Biochemist: The target is a minor tail protein from unclassified Caudoviricetes.

Its sequence is: MAGLTYEEARDYILDKFKAAWDAPAVATLMNQNGYGNASPKVEYQNIKQDKNPLSEGNKPWARAVVRHATGEQRSMGQPGNRIFTRRGVVTIQIFVPVGKQGLVLADRLGKVAADAFEGEETSTGNVWFRNTTYREVGVDGNWFQVNALAEFEYDAVK

The starting binder is: HHHLEELEEEYEELKDEAYELQDEIEEVALQRVATGDKKERKKLSKQLDKLYKASEKLFGKILKAYEEIEEAKEEEDHHHHH

Folding the sequences together gives this model.
């Protein structure tokens, strides 16, 4: 019911992704592909990162980025209690080592990332997601890359 | 004439195109999510559809280029040790 701050919305979006990404099924998928029984490490844009995840060897990893759109405010209500709409996109970049079945793993991880933002019920609190997709991007060096993208919207106060 | 070198140069150009295309997709998606105008949203949706198709096509080219480079490297490896 209450609006969200910029930081609360960002944290909610990233936590929603993290909950899906850290599910046991993802660790199982990784283990089935020889990468150990743990989800791929994620470099979060808005969290201090000391090391490149690649320094941990030739393992799948991801990067999560939240970008807010600059846009029109739809201001309704009284001064000090106005509702503002904020919108943006979240992108999950997924990198998987090339090799036998690496692209299949990349596609499956891409689907996990995209599905993180598509609930069976849209009870995701005060943030709404739509137009969620994922796409194969390319091969760069030793990495297949897949990107997932979701558009989001939430109500803010003040 | 250096066949592998030409393949690698083409491959690098395709990779640059892929990164630029993903940046463009994100920018257009941000524009679409921000606009309140129905006509503009429809225009941006058509633009995104074209970019998504271009991304699919470009991935196919990149994968082919990668496979050609790997084949060229295997041919060089025919002189391996024994």
């Amino acid at each position: 019911m209450a609006g969200l701050t910029y930081e609360e919305a960002r944290d909610y979006i990233l936590d929603k992704f993290k909950a899906a990404w850290d599910a046991p099924a993802v660790a199982t998928l990784m283990n089935q592909n020889g990468y150990g029984n743990a989800s791929p490490k994620v470099e979060y844009q808005n969290i201090k990162q000391d090391k490149n995840p690649l320094s941990e060897g030739n393992k799948p990893w991801a990067r999560a980025v939240v970008r807010h759109a600059t846009g029109e405010q739809r201001s309704m209500g009284q001064p000090g209690n106005r509702i503002f709409t904020r919108r943006g996109v979240v992108t999950i970049q997924i990198f998987v080592p090339v090799g036998k079945q690496g692209l299949v793993l990349a596609d499956r991880l891409g689907k996990v990332a995209a599905d993180a933002f598509e609930g069976e019920e849209t009870s995701t609190g005060n943030v709404w997601f739509r137009n969620t997709t994922y796409r194969e991007v390319g091969v760069d060096g030793n990495w297949f890359q897949v990107n997932a993208l979701a558009e989001f919207e939430y109500d803010a106060v003040k | 004439h250096h066949h592998l070198e030409e393949l690698e140069e083409e491959y690098e150009e395709l990779k640059d195109e892929a990164y630029e295309l993903q940046d463009e997709i994100e920018e257009v998606a941000l524009q679409r999510v921000a606009t309140g105008d129905k006509k503009e949203r429809k225009k941006l949706s058509k633009q995104l559809d074209k970019l998504y198709k271009a991304s699919e096509k470009l991935f196919g080219k990149i994968l082919k280029a990668y496979e050609e480079i790997e084949e060229a490297k295997e041919e060089e490896d025919h002189h391996h040790h024994h």

Structural biologist: Every structure and every effect on binding here is computed from a predicted model of the interface, with nothing measured.

Biochemist: What happens when the binder takes Lys15 to Leu, Ala29 to Ser and Ser55 to Gln?

Structural biologist: That combination is predicted to be strongly deleterious. In the binder's first helix, Leu15 still rests against the target's Asp140 but cannot keep lysine's salt bridge. Ala29 packs against the target's Leu149, whereas the more polar serine only grazes it and Val89. Position 55, in the second helix, stays peripheral. The binder's Glu26 also loses its hydrogen bond to the target's Thr91. No single edit can be blamed, and the start remains the parent sequence.

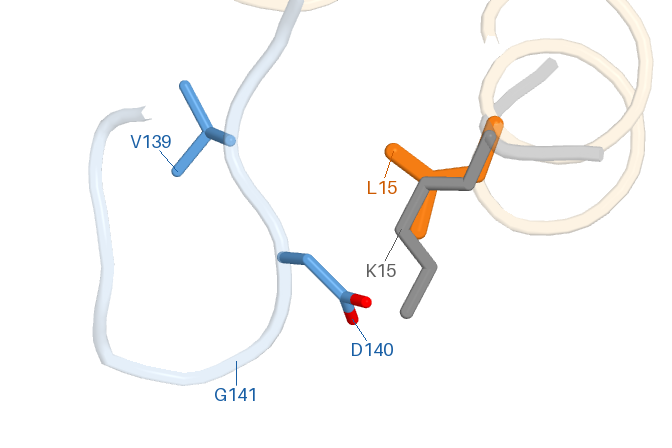
Lys15 to Leu beside target Val139, Asp140 and Gly141, with the old side chain gray, the new one orange and target residues blue. In every panel, a dashed line is a polar contact in that particular model; only those that persist from model to model count as bonds in the text.

Biochemist: What about Tyr11 to Met, Ala18 to Ile and Thr35 to Asp?

Structural biologist: These are also predicted to be strongly deleterious, and are dropped. Tyr11 hydrogen bonds to the backbone of the target's Val139, while methionine, lacking the hydroxyl, finds no lasting contact. Ile18 reaches the target's Val137 more fully than alanine does, and loop position 35 has no stable partner either way. The added packing apparently fails to offset the other changes.

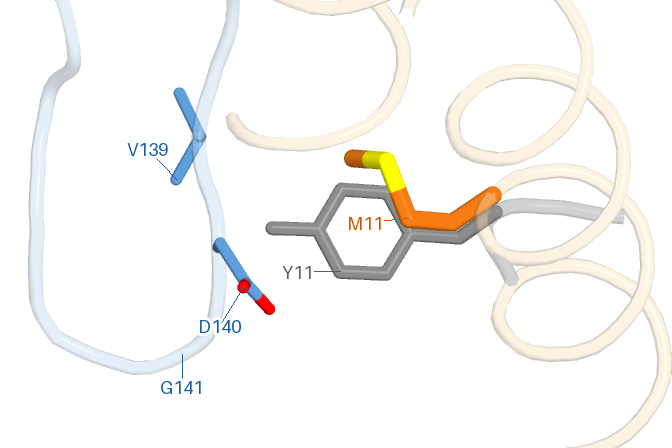
Tyr11 to Met near target Val139, Asp140 and Gly141.

Biochemist: And Glu9 to Ala alone?

Structural biologist: It is predicted to be neutral. Neither side chain engages the target from this spot on the first helix, so the charge seems dispensable. The parent sequence keeps Glu9.

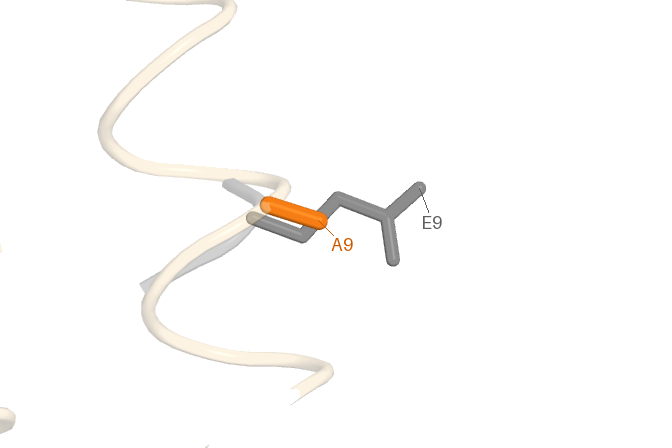
Glu9 to Ala, with no target residue close enough to draw.

Biochemist: How does Val28 to Ala fare?

Structural biologist: This edit is predicted to be beneficial and enters the parent sequence. Neither residue makes a steady contact with the target, so contacts don't explain the gain. Alanine favors helices more than beta-branched valine does, which may steady the first helix.

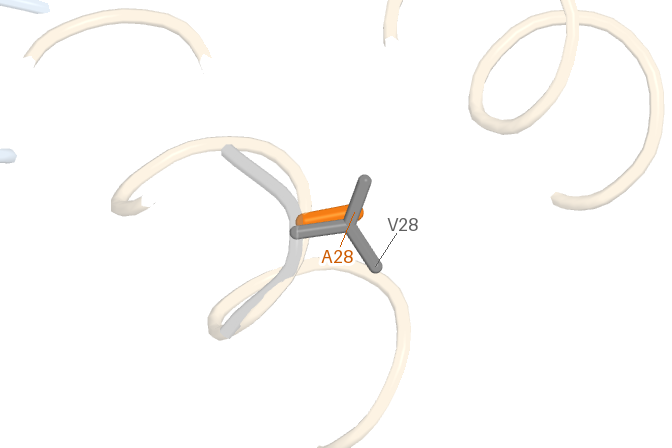
Val28 to Ala, with no target residue within drawing range.

Biochemist: On that background, what comes of Lys15 to Leu, Ala54 to Lys and Glu67 to Tyr?

Structural biologist: Together they are predicted to be beneficial, and all three are carried forward. Leu15 again gives up the salt bridge while staying against the target's Asp140. In the second helix, position 54 remains without a partner, and Tyr67 brushes the target's Phe144 where glutamate has no steady contact. The binder's Tyr66 gains a hydrogen bond to the backbone of target Gly141, while its Ile62 slips off target Val139. I can't divide the credit, but losing that salt bridge is evidently tolerable here, so it is unlikely to explain the first round by itself.

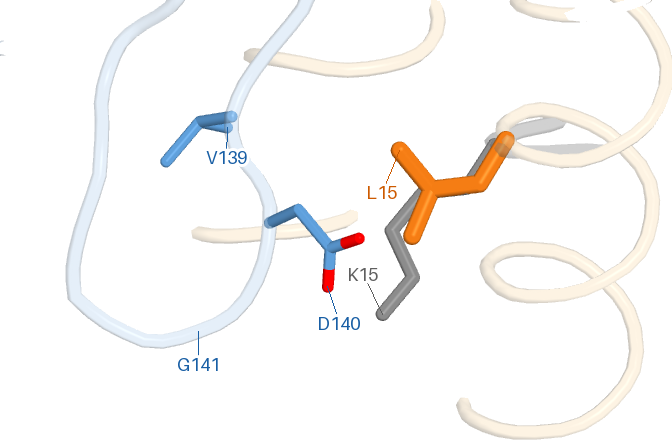
Lys15 to Leu alongside target Val139, Asp140 and Gly141.

Biochemist: What does Phe59 to Asn do?

Structural biologist: The predicted effect is strongly deleterious. From the second helix, Phe59 lies across the target's Leu103 and the strand residues Glu136, Val137 and Gly138. With asparagine, the binder can no longer be placed reliably. A small amide probably cannot replace a broad hydrophobic ring over that surface, so Phe59 stays.

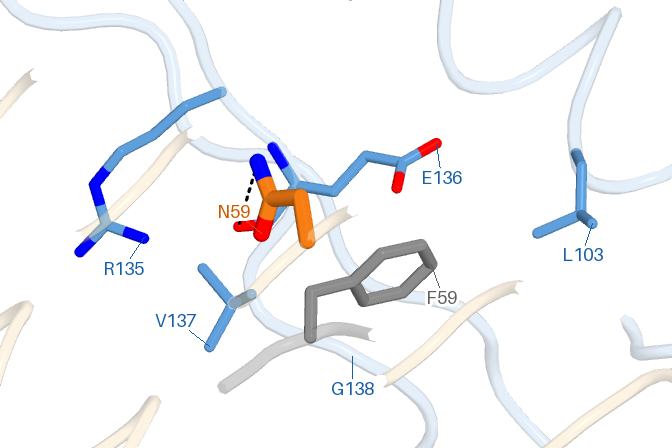
Phe59 to Asn with target Leu103 and Arg135 through Gly138.

Biochemist: How about Ala29 to Leu?

Structural biologist: It is predicted to be deleterious, and isn't kept. Alanine now sits against the target's Leu149 and Glu151. Leucine retains both and adds Val89, and the binder's Tyr66 picks up target Val98. However, the binder's Gln22 loses its hydrogen bond to target Arg135, its Ile25 leaves the same arginine, and its Arg32 leaves target Asn131. I infer that the extra bulk shifts the first helix, buying local contact at its neighbors' expense.

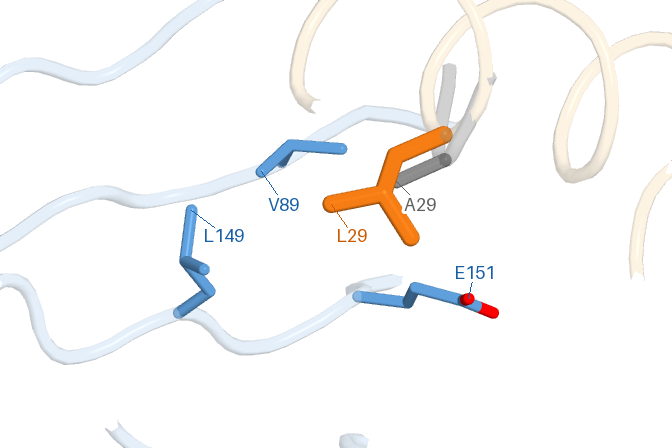
Ala29 to Leu among target Val89, Leu149 and Glu151.

Biochemist: Suppose Ala29 to Gly comes with Arg32 to Lys and Phe59 to Ile?

Structural biologist: That set is predicted to be strongly deleterious and is discarded. With no trustworthy complex, I can only reason from the parent sequence. Glycine removes the methyl facing target Leu149 and tends to loosen helices. Lysine keeps the charge but may not reproduce Arg32's salt bridge with target Glu151, and isoleucine lacks Phe59's flat ring. Any of these could contribute.

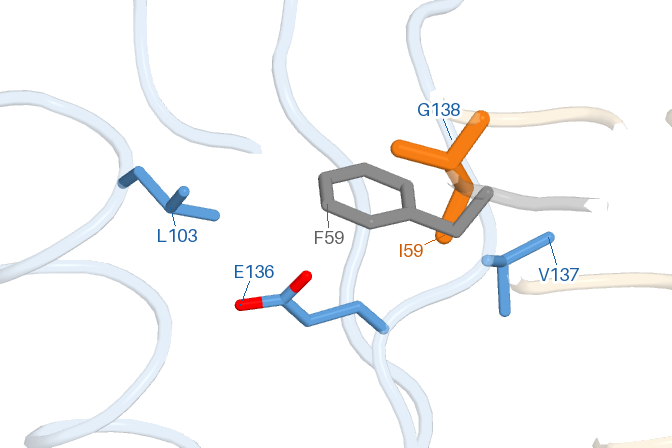
Phe59 to Ile near target Leu103, Glu136, Val137 and Gly138.

Biochemist: What is the call on Tyr11 to Leu, Gln22 to Glu and Tyr66 to Phe?

Structural biologist: This round is predicted to be neutral, leaving the parent sequence unchanged. Replacing the tyrosines removes hydrogen bonds to the target backbone at Val139 and Gly141. Leu11 only skims Val139, though Phe66 packs against it and Val98. Meanwhile, Glu22 stays on target Val137, turns glutamine's hydrogen bond with target Arg135 into a salt bridge, and hydrogen bonds to target Asn147. Gains and losses plausibly cancel.

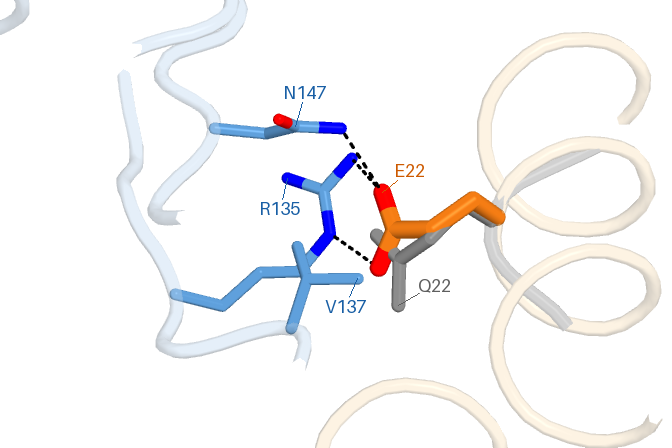
Gln22 to Glu with target Arg135, Val137 and Asn147.

Biochemist: And Ile25 to Ala, Glu27 to Tyr and Phe59 to Val?

Structural biologist: They are predicted to be strongly deleterious, and none is retained. No dependable binding mode emerges. The edits shorten the side chain lying on target Arg135, remove an acid paired with target Arg67, and take away the ring over target Leu103. The ring is a reasonable suspect, but this round doesn't isolate it.

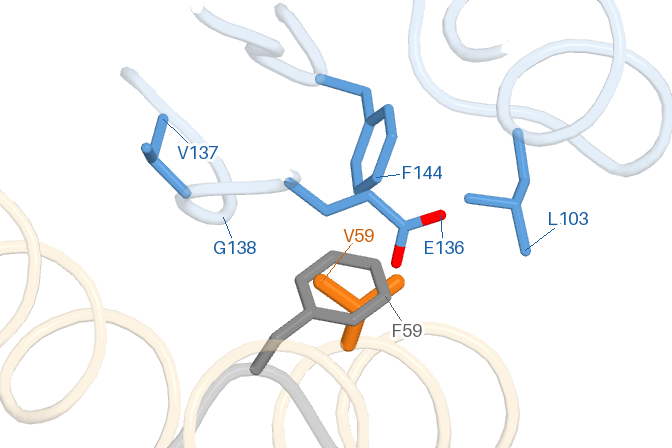
Phe59 to Val near target Leu103, Glu136 through Gly138, and Phe144.

Biochemist: What follows from Tyr11 to Arg, Glu26 to Lys and Val33 to Ile?

Structural biologist: A strongly deleterious effect is predicted, so the parent sequence stands. There, Glu26 pairs with the target's Arg67 and hydrogen bonds to its Thr91, and a lysine would probably be repelled by that arginine. Tyr11's hydrogen bond is also at risk, as is Val33's fit against target Arg87, Gly88 and Glu151. The variant's placement is too uncertain to say what its new side chains do.

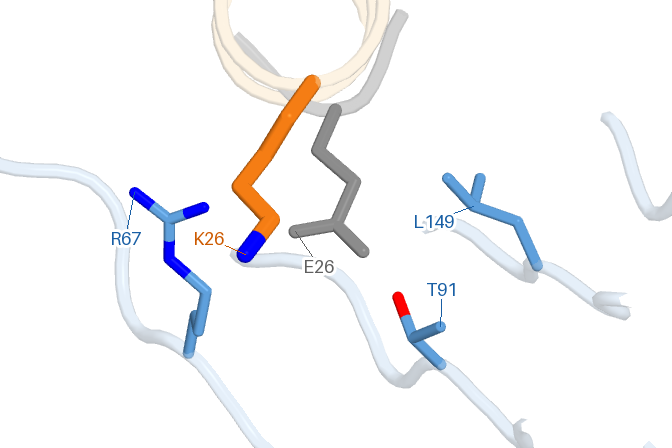
Glu26 to Lys, laid onto the parent sequence's pose, with target Arg67, Thr91 and Leu149.

Biochemist: What about Leu30 to Glu, Val33 to Asn and Ile62 to His?

Structural biologist: These are predicted to be strongly deleterious and are set aside. Leu30 normally nestles against the target's Arg67, Ala69, Gly88 and Val89, with Val33 packed nearby, while Ile62 covers target Gly138. The variant has no convincing docked arrangement. All three nonpolar side chains become polar, and burying them would likely cost favorable interactions with water.

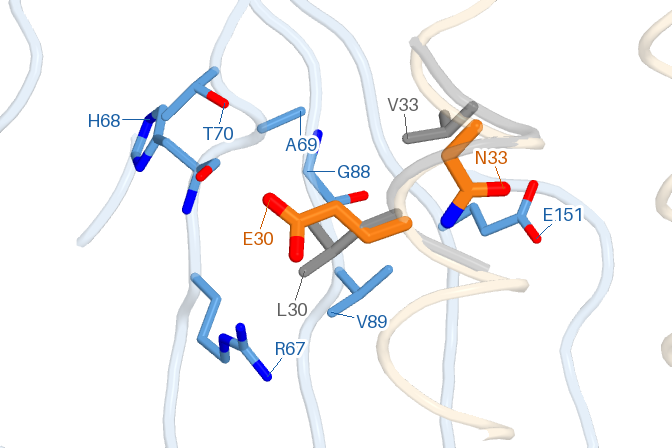
Val33 to Asn and Leu30 to Glu, laid onto the parent sequence's pose, with target Arg67 through Thr70, Gly88, Val89 and Glu151.

Biochemist: How do Leu15 to Asn, Glu27 to Asp and Phe59 to Val turn out?

Structural biologist: The trio is predicted to be strongly deleterious and isn't adopted. Asn15 trades packing on target Asp140 for a hydrogen bond to the backbone of target Val139, and Asp27 preserves the salt bridge with target Arg67. Val59 still meets the target's Glu136 and Val137 but misses Leu103 and Gly138. Despite some new packing elsewhere, the binder's Gln22 and Ile25 both release target Arg135. Poorer coverage from position 59 may be part of the cause.

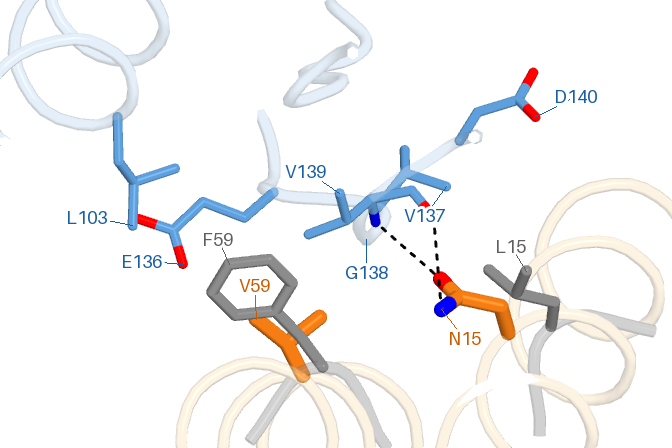
Phe59 to Val and Leu15 to Asn with target Leu103 and Glu136 through Asp140.

Biochemist: And Ile25 to Val, Ala29 to Leu and Leu30 to Asp?

Structural biologist: Strongly deleterious is the prediction, so nothing carries forward. The complex is too uncertain to read new contacts. Leu29 is already unfavorable alone, Val25 has less reach toward target Arg135, and Asp30 puts a short, charged group where leucine covers target Ala69 and Val89. These costs may add up.

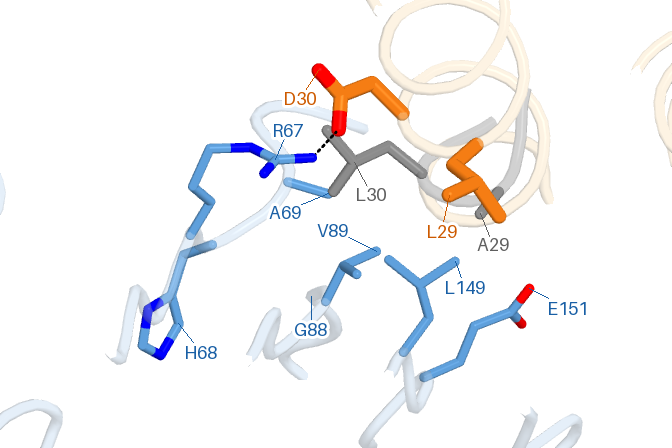
Leu30 to Asp and Ala29 to Leu with target Arg67 through Ala69, Gly88, Val89, Leu149 and Glu151.

Biochemist: What happens with Tyr19 to Ile, Glu26 to Arg and Tyr67 to Ala?

Structural biologist: They are predicted to be strongly deleterious, and the parent sequence holds. The binder finds no credible position on the target. Isoleucine cannot supply Tyr19's hydrogen bond to target Asp140, and alanine removes the ring that brushes target Phe144. Arg26 would again put positive charge by target Arg67. Both charge reversals fit the idea of repulsion, though each comes with other edits.

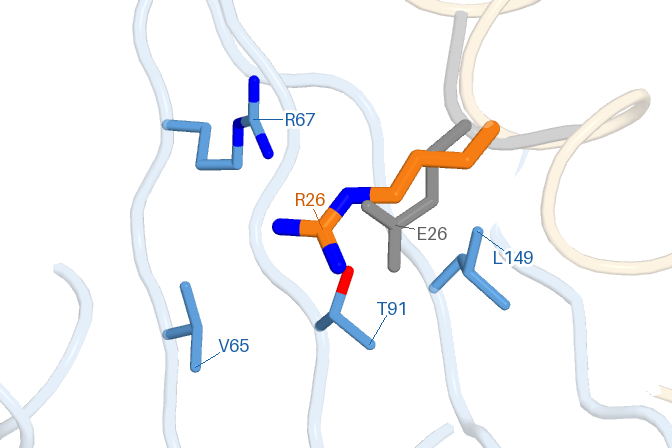
Glu26 to Arg near target Val65, Arg67, Thr91 and Leu149.

Biochemist: What about Phe59 to Met by itself?

Structural biologist: It is predicted to be strongly deleterious, so phenylalanine remains. Methionine reaches the target's Leu103, Glu136 and Gly138 but loses Val137. The binder's Tyr19 gains packing on target Asp140, yet its Gln22 and Ile25 leave target Arg135, and its Tyr66 loses the hydrogen bond to target Gly141. Hydrophobicity alone seems insufficient, and the rigid ring may help seat both helices.

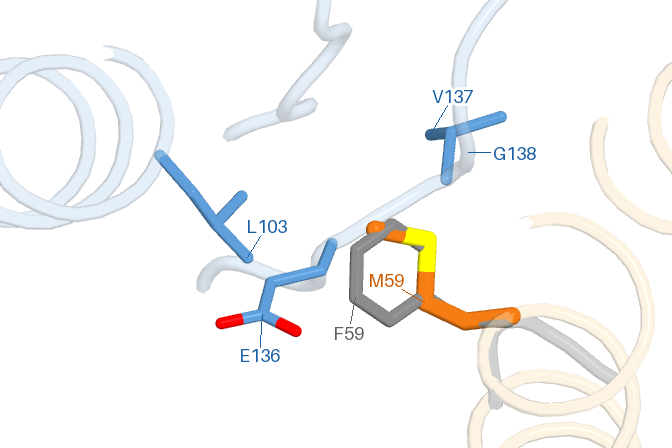
Phe59 to Met beside target Leu103, Glu136, Val137 and Gly138.

Biochemist: Which design comes out best overall?

Structural biologist: The one from the fifth round, carrying Lys15 to Leu, Val28 to Ala, Ala54 to Lys and Glu67 to Tyr. It is predicted to be far better than the start, with a confidently modelled interface.

Its sequence is: HHHLEELEEEYEELLDEAYELQDEIEEAALQRVATGDKKERKKLSKQLDKLYKKSEKLFGKILKAYYEIEEAKEEEDHHHHH

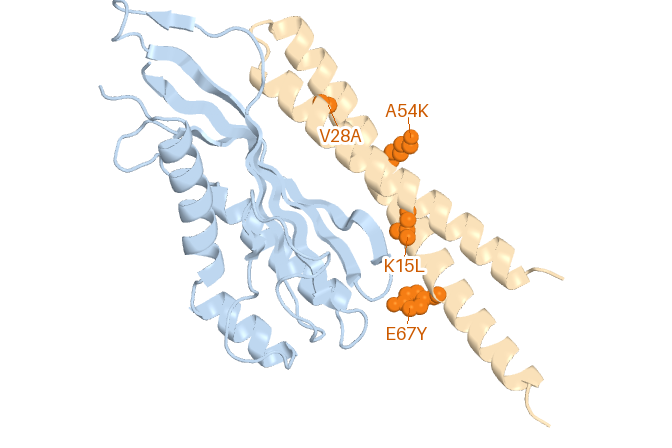
The whole final complex, with the target pale blue, the binder pale orange and side chains that differ from the start as orange spheres.

Biochemist: So what does this target want from a binder?

Structural biologist: The predictions most clearly favor phenylalanine at binder position 59, spanning the target's Leu103 and Glu136 through Gly138, and a small alanine at 29 against target Leu149. Single edits support both.

Less directly, the combined edits favor nonpolar Leu30 and Val33 around target Gly88, Ile62 over target Gly138, and acids at 26 and 27 facing target Arg67. The best design also holds target Arg135 with Gln22, Ile25 and Tyr52, pairs Arg32 with target Glu151, and uses tyrosines at 11, 19 and 66 to hydrogen bond along target Val139 through Gly141. Those at 11 and 66 appear replaceable in a variant that also carries Glu22.

The predictions disfavor replacing the ring at 59 or adding bulk at 29, and probably also positive charge at 26 or acids at 30. They favor keeping that central interface intact and seeking gains at its edges or away from the target.